Mutating an antibody against a bacterial nucleotidyltransferase

The surface covered by this antibody consisted of an arginine-bearing loop, the start of an acidic helix with an exposed tryptophan, and a neighbouring strand. It belonged to a nucleotidyltransferase family protein from Propionibacteriaceae, and the binder was an Fv, a pair of heavy and light variable domains. All structures and outcomes here are model predictions, untested by experiment.

Target sequence: MDATLLADIDRRAAIEATSRSSVIRAALQAYLAGAPRGVLKISADSLRRIAEIGDRYGLASLEVFGSVAAGTATPASDVDLLYELRPGRRLGWEIEDLTAELAEVFGRPVDLVARTALHPRLKDAVLNQAQAIYAT

Starting antibody: VH: EVQLVESGGGLVQPGGSLRLSCAASGFTLSNAFDNWVRQAPGKGLEWVANIQPRYGMIYYVDSVRGRFTISRDNAKNSLYLQMNSLRAEDTAVYYCAREESRRVRGPLIISAYWGQGTLVTVSS VL: DIQMTQSPSTLSASVGDRVTITCRASQSIKDYLAWYQQKPRKAPKLLIYKASNLQSGVPSRFSGSGSGTEFTLTISSLQPDDFATYYCQQLYDGPLTFGGGTKVEIK

Structure prediction before any mutation:
């Protein structure tokens, strides 16, 4: 395993306050399973609120990944969301209000990640784990 | 107290390159809008580029797209601007500016920090 | 790109005057507008964020209003420390453009 990949794994482990081996294990489990083991449980009311938010901010897609998608989330876990914007849409400070509105829906902090910002070496694992909660 | 210190300005010939650095002290950079703003002598402010919070989008003003690259190193609390193919019209004082946002209860609170600027002169 | 038009470009006023500076956006930016003060050879200082929110440490004689495309910075009673150049900036959509500036000069 090369040093660049290990550094990226260590960066993820630090973000999630866990160990290197836990990150590697979770990634391998997601890859081998083809999908996360956890059932994504979001109420119909929450999905309706997310759709209204997505339409207002010009999102093309919104997906859950990380511990919530994998079924390993605790009450202290942040919600990791992967987003894409509709063509031509760009966000300034508006991204702060978007984040706050989504956090209201989930009842806890939200981390927004642009799909284009995913590290290439982690991309397949994250996208295989990700579960769509909004799409146009 | 957060402080921003720019460095790397100087005199360079047209077509040359410079790398500006902005070191932040007193805070991590993980949830901030980081910007470069420039001001030509006797002129107004011009926004140049930014990086949005966390792993967000990067935007550039059209006049520098393809020539300038903004980057951020969270481990070093530093913001960078790599400037290539410099032109006379890039002559300006370059400011780094950081806008941090917080929301505890109620409205969004913004804290804005600016460096003192670094002069870039592009002249033959 | 969103164009920001400030008016007036220069304003002469006396201590105690009520001063009003306007900023117009070429399209709606909702309330994503900031106002800055800049003195010669100094970095800009944030006065107002999100159109109307006064930054901590900024005197209460400063106020901001507006939404959509038209915004106003008001100084209720001009003080000697307020002679400076003022800029608006839209923070809605990249590129995050500044207005052209308004220089407030002593009459």

Residues are numbered sequentially along each chain, without an antibody numbering scheme. Antibody residues are marked heavy or light, and the others belong to the target. At the start, both chains surrounded target Trp93, light-chain lysines paired with Glu94 and Asp97, and heavy CDR-H2 reached the strand around Val113. Each design was compared with the parent sequence, meaning the best one up to that point.

The first design combined heavy Ser101Gly with light Lys30Glu. The serine in CDR-H3 had packed against and hydrogen-bonded to Glu96, while the lysine in CDR-L1 had formed a salt bridge with Glu94. The result was a large predicted loss, and the complex could not be modelled reliably. Placing a glutamate opposite Glu94 probably turned attraction into repulsion, although the glycine may also have loosened its loop.

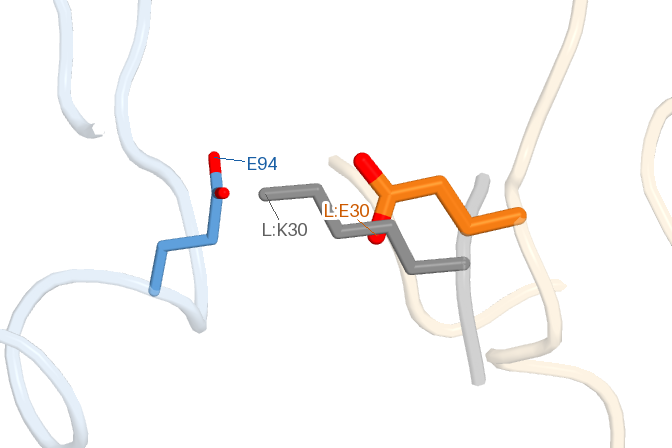
Light Lys30Glu beside target Glu94, with the old side chain in gray, the new one in orange and the target in blue. Throughout, dashed lines are the polar contacts of just the one model drawn; some don't hold up in repeat predictions, and the text doesn't count them.

Light Leu91Asn and Gly94Trp both altered CDR-L3. The leucine had rested on Trp93 and shared a backbone hydrogen bond with it, and the glycine's backbone had bonded to Arg90. Predicted binding was greatly reduced, with no dependable placement of the antibody. A tryptophan may have been too bulky where the backbone approached the target so closely, but its effect could not be separated from the asparagine's.

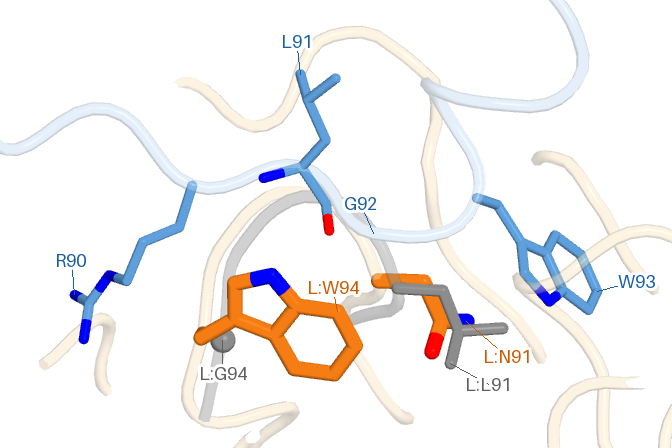
Light Leu91Asn and Gly94Trp, overlaid on the earlier design's pose, near target Arg90, Leu91, Gly92 and Trp93.

Light Tyr92Arg replaced a CDR-L3 residue that had packed against Glu94 and made a backbone hydrogen bond with Gly92. This mutation gave a predicted gain and entered the parent sequence. The arginine kept those contacts and added a salt bridge to Glu94, while light Gly94 gained a backbone bond with Arg90. Pairing with the glutamate apparently outweighed the new proximity of like charges, between the arginine and target Arg89 and between light Asp93 and Glu94.

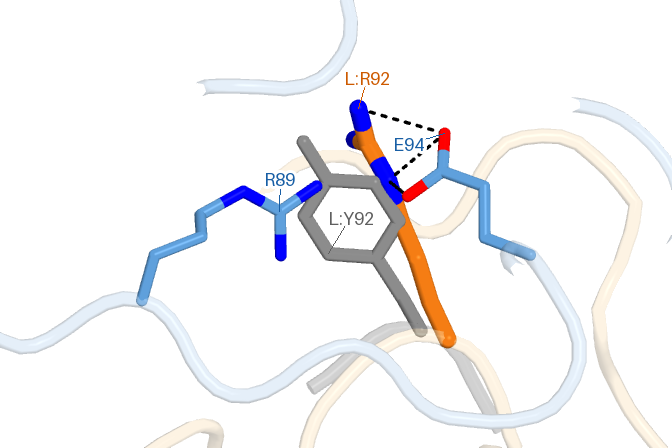
Light Tyr92Arg with target Arg89 and Glu94.

Heavy Arg54Ala, Tyr55Arg and Leu108Phe were then combined with light Tyr32Thr. In the parent, heavy Arg54 only grazed Asp111, heavy Tyr55 lay against Val113 with a backbone bond to Ala114, and heavy Leu108 touched Trp93 and Glu96. Light Tyr32 lay along Trp93, Glu94 and Asp97, hydrogen-bonding to the last. The set was predicted to destabilize the complex severely, and no trustworthy structure emerged. Losing the tyrosine rings plausibly removed useful packing, though no single mutation could be blamed.

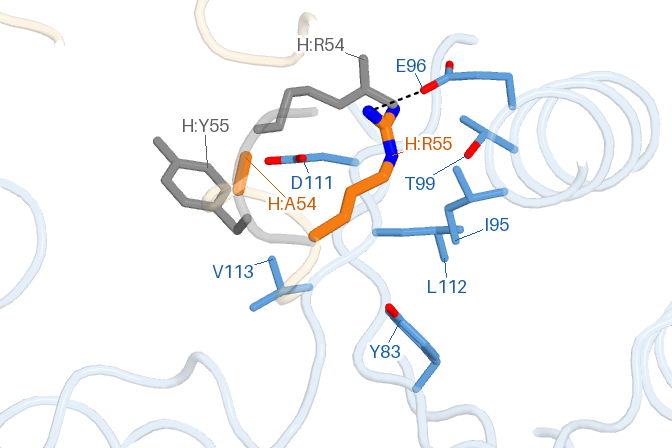
Heavy Tyr55Arg and Arg54Ala near target residues including Asp111, Leu112 and Val113.

Another design carried heavy Tyr55Val with light Tyr32Phe, Asp93Val and Pro95Glu. The tyrosines had the contacts just described. Light Asp93 had packed on Arg90 and paired with Arg89 while lying close to the negative Glu94, and light Pro95 had only brushed Arg90. Predicted binding was essentially unchanged, so the parent stayed.

Heavy Val55 held the strand contacts and reached Ala117, and light Phe32 still covered Trp93 and Glu94 but let go of Asp97. Light Val93 shed both the salt bridge and the charge conflict, while light Glu95 paired with Arg90. Light Gly94 lost its bonds to that arginine, and heavy Leu108 left Glu96. Gains and losses seem to have cancelled.

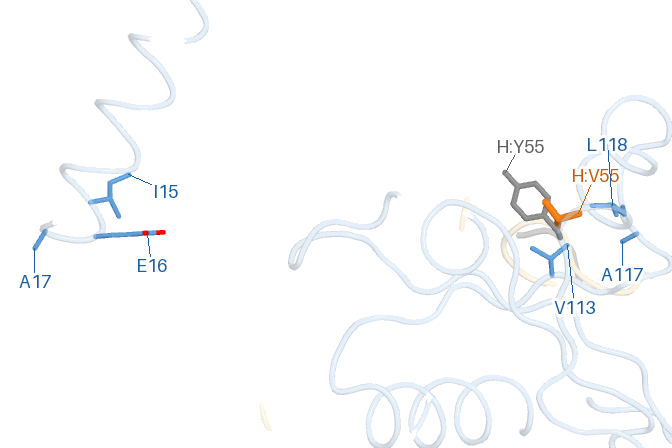
Heavy Tyr55Val with nearby target residues, including Val113 and Ala117.

Heavy Asp34Met, Gln52Asn and Met57Leu came together with light Lys30Asp. Heavy Asp34 had no lasting target contact, heavy Gln52 bonded to the backbone of target Leu91, heavy Met57 touched Ala114, and light Lys30 paired with Glu94. A large predicted loss followed, leaving the binding geometry uncertain. As in the first design, an acid had replaced the lysine facing Glu94, which made repulsion a reasonable suspect without clearing the heavy-chain mutations.

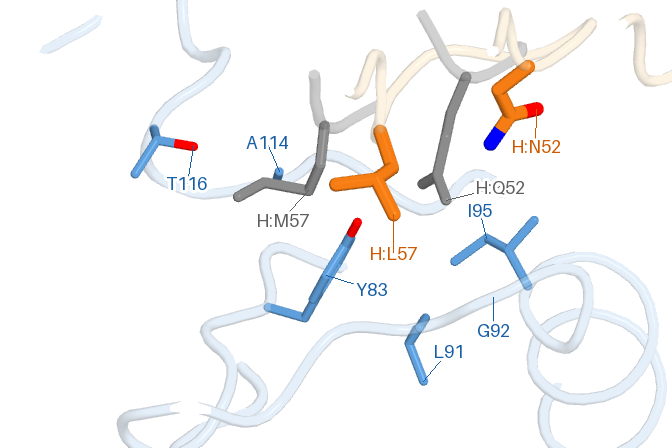
Heavy Met57Leu and Gln52Asn near target residues including Leu91, Gly92 and Ala114.

Heavy Ser101Ala removed the hydroxyl from a residue that, in this parent, packed against Trp93. It was predicted to leave stability about the same and was not retained. The alanine rested against Glu96 instead, suggesting that a small side chain sufficed here without a hydrogen-bonding group.

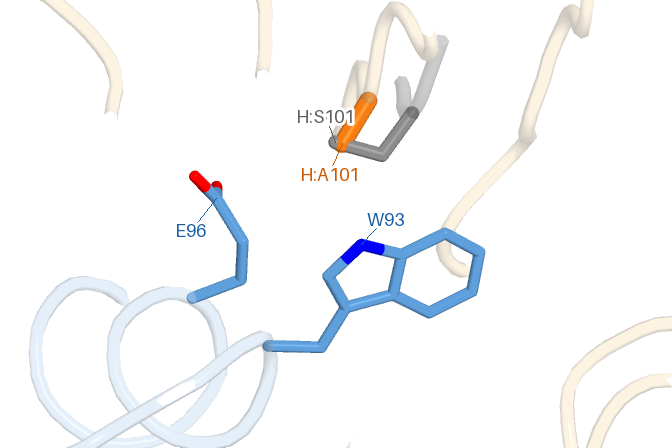
Heavy Ser101Ala with target Trp93 and Glu96.

Heavy Gln52Asp and Tyr59Ser changed CDR-H2 residues that had each hydrogen-bonded to the backbone of target Leu91, with the tyrosine also lying against Arg90. Predicted binding was reduced. Neither shorter side chain kept its bond, although the serine still touched Arg90. That arginine gained partners in heavy Tyr60, heavy Asp62 and light Pro95 but lost its bond to light Gly94, and heavy Phe33 left Ile95. The new contacts apparently could not make up for a looser hold on the target loop.

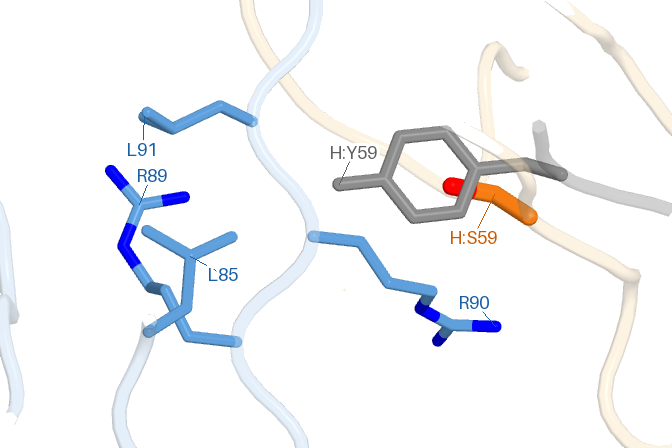
Heavy Tyr59Ser near target Leu85, Arg89, Arg90 and Leu91.

The next design joined heavy Gln52Asn, Ser101Ala and Pro107Leu to light Leu91Asp. Heavy Gln52 had bonded to the target loop, heavy Ser101 and light Leu91 had packed on Trp93, the leucine also bonding through its backbone, and heavy Pro107 had no steady contact. Together they were predicted to stabilize the complex, and all four passed into the parent sequence.

Heavy Ala101 and light Asp91 preserved the Trp93 contacts, while heavy Asn52 and Leu107 made no consistent contact. Elsewhere, heavy Asn31 engaged Trp93 and Glu96 and heavy Met57 reached target Leu91, although the contacts of heavy Phe33 with Ile95 and light Gly94 with Arg90 disappeared. The benefit may have come from loops settling differently, and could not be assigned to one mutation. Light position 91 evidently did not require a hydrophobic side chain.

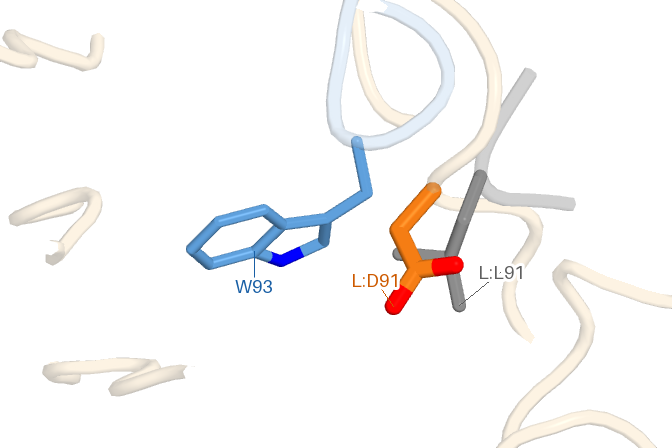
Light Leu91Asp beside target Trp93.

Heavy Tyr55Phe, Glu99Gly and Ala101Thr were paired with light Lys30Ser. In the new parent, heavy Tyr55 packed against Ile95, Glu96 and Leu112, hydrogen-bonded to Glu96, and bonded through its backbone to Tyr83. Heavy Glu99 and Ala101 touched Trp93, the glutamate with a hydrogen bond, and light Lys30 bridged to Glu94 and Asp97. Predicted binding fell sharply.

The phenylalanine kept the packing but not the Glu96 bond, the glycine scarcely reached Trp93, and the serine had no steady contact. Heavy Asn31 and light Tyr32 also lost interactions with Trp93. Heavy Thr101 bonded to Glu96, and heavy Arg54 and Arg103 found new salt bridges, but these probably could not offset weaker contact with the tryptophan and the missing lysine.

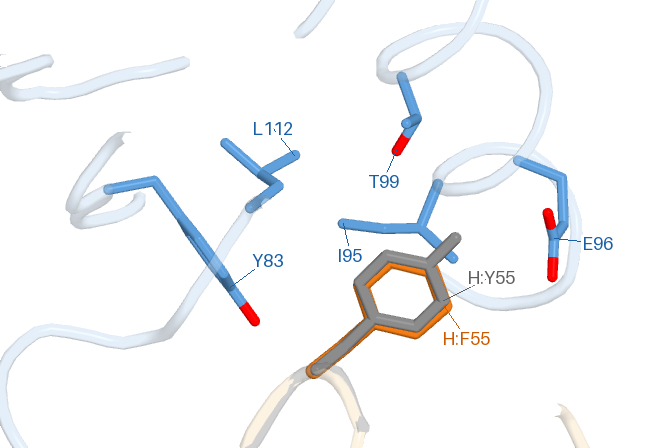
Heavy Tyr55Phe among target Tyr83, Ile95, Glu96, Thr99 and Leu112.

Heavy Tyr55Phe appeared again with heavy Phe33Asp and light Lys30Gln and Tyr32Trp. Heavy Tyr55 and light Lys30 started from the same contacts as before. Heavy Phe33 had covered Gly92 and Trp93, and light Tyr32 had packed along the helix, bonding to Asp97 and the Trp93 backbone. This design showed a large predicted loss and yielded no reliable arrangement. Likely contributors were an acid replacing the ring beside Trp93, the absent lysine charge, and a bulkier ring against the helix.

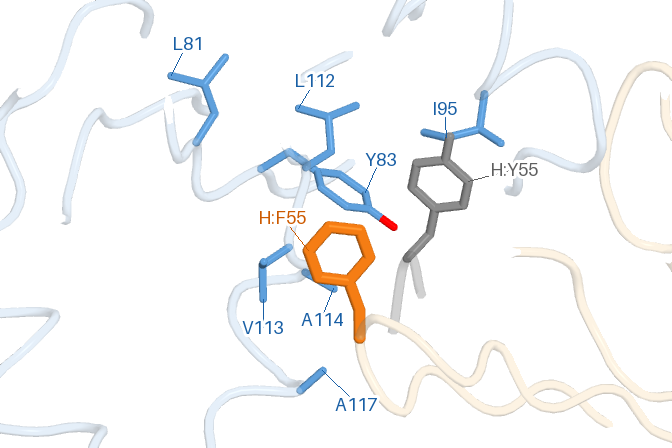
Heavy Tyr55Phe, overlaid on the earlier design's pose, near target residues including Tyr83, Ile95 and Leu112.

Heavy Met57Leu and light Pro95Leu altered opposite chains. The methionine had packed on target Leu91 and Ile95, and the proline on Arg90. Predicted binding was improved, and both leucines joined the parent sequence. Heavy Leu57 only skimmed Tyr83, Leu91 and Ile95, while light Leu95 stayed against Arg90. Light Asp93 lost its salt bridge with Arg89 but also moved clear of Glu94. That relief may have helped, though the contacts did not clearly explain the gain.

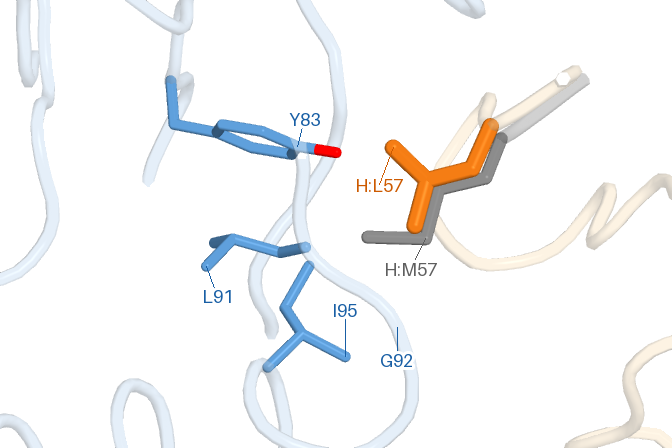
Heavy Met57Leu with target Tyr83, Leu91, Gly92 and Ile95.

Heavy Tyr55Asp was made alone. The tyrosine had packed against Ile95 and Leu112 and held hydrogen bonds to Glu96 and Tyr83. The mutation was predicted to destabilize the complex. The aspartate made only glancing contact with Ala114 and Thr116, and heavy Tyr59 lost its bond to target Leu91, although heavy Arg54 reached Ile95 and light Asp91 gained a bond to Trp93. A short, charged side chain probably suited this hydrophobic patch poorly, especially with Glu96 nearby.

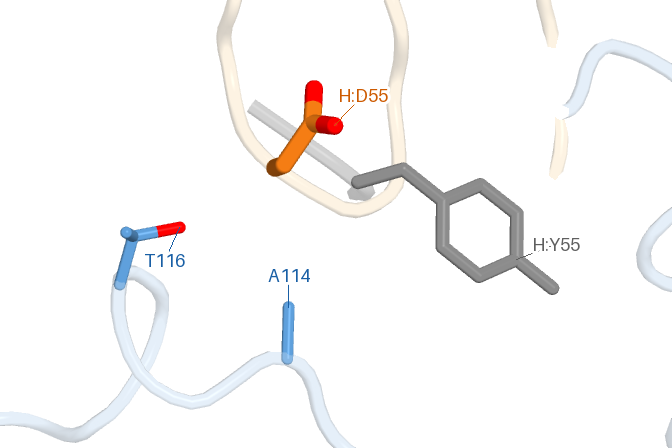
Heavy Tyr55Asp near target Ala114 and Thr116, with the old binder overlaid on the new pose.

Light Arg92Lys exchanged the arginine that paired with Glu94, bonded to the Gly92 backbone and sat near Arg89. There was no clear predicted change, and the parent kept arginine. Lysine preserved the salt bridge and extended the backbone bonding to Trp93 and Glu94, which suggested that positive charge mattered more than the particular side chain.

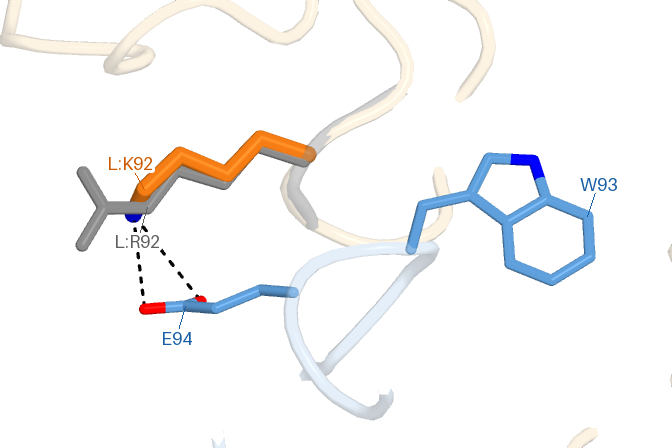
Light Arg92Lys with target Trp93 and Glu94.

Heavy Phe33Val and Glu99Trp changed residues that had both packed on Trp93, the phenylalanine also covering Gly92 and the glutamate supplying a hydrogen bond. The outcome was a predicted loss. Both replacements still touched Trp93, but the Gly92 contact and that bond vanished, as did some contacts of heavy Asn31, heavy Arg103 and light Tyr32. Light Lys50 and Asp91 gained polar interactions, yet redistributing bulk around the tryptophan seems to have spoiled the fit.

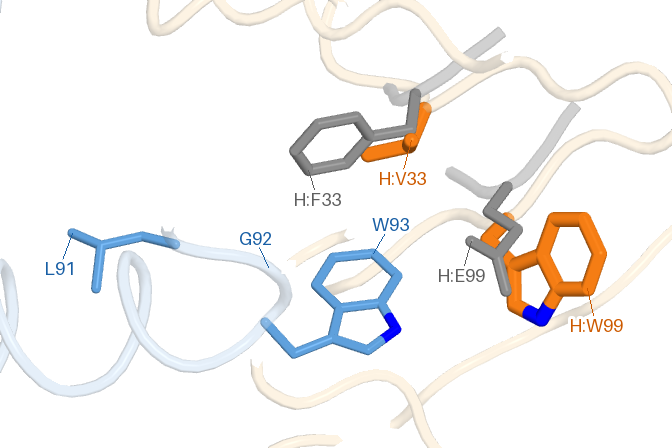
Heavy Phe33Val and Glu99Trp near target Leu91, Gly92 and Trp93.

The best design overall therefore carried heavy Gln52Asn, Met57Leu, Ser101Ala and Pro107Leu with light Leu91Asp, Tyr92Arg and Pro95Leu. It showed a large predicted gain over the start, with a confidently modelled interface.

Final antibody: VH: EVQLVESGGGLVQPGGSLRLSCAASGFTLSNAFDNWVRQAPGKGLEWVANINPRYGLIYYVDSVRGRFTISRDNAKNSLYLQMNSLRAEDTAVYYCAREEARRVRGLLIISAYWGQGTLVTVSS VL: DIQMTQSPSTLSASVGDRVTITCRASQSIKDYLAWYQQKPRKAPKLLIYKASNLQSGVPSRFSGSGSGTEFTLTISSLQPDDFATYYCQQDRDGLLTFGGGTKVEIK

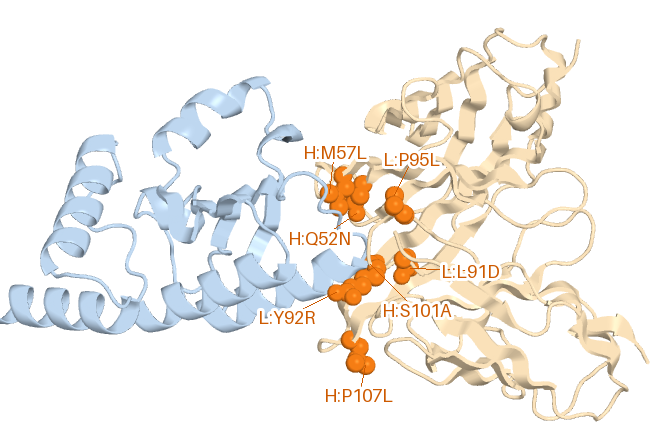
The whole final complex, with the target in pale blue, the antibody in pale orange and side chains that differ from the start as orange spheres.

For this target, the predictions favored enclosing Trp93 with aromatic rings at heavy 33 and light 32, a hydrogen-bonding glutamate at heavy 99, a small residue at heavy 101, and further packing from heavy Asn31 and Ile110. They favored positive charge toward the acidic helix: arginine or lysine at light 92 for Glu94, lysine at light 30 for Glu94 and Asp97, and arginine at heavy 103 for Glu96. Heavy Tyr55 suited the Ile95 and Leu112 patch, although valine was tolerated in an earlier combination. Heavy Tyr59 and the backbone of light 91 and 92 held the stretch from Arg90 to Trp93.

The predictions argued against an acid at heavy 55. Less certainly, because these mutations always came with others, they disfavored removing the charge at light 30, shortening heavy Tyr59, adding bulk at light 94, and replacing heavy Phe33 or Glu99 around the tryptophan.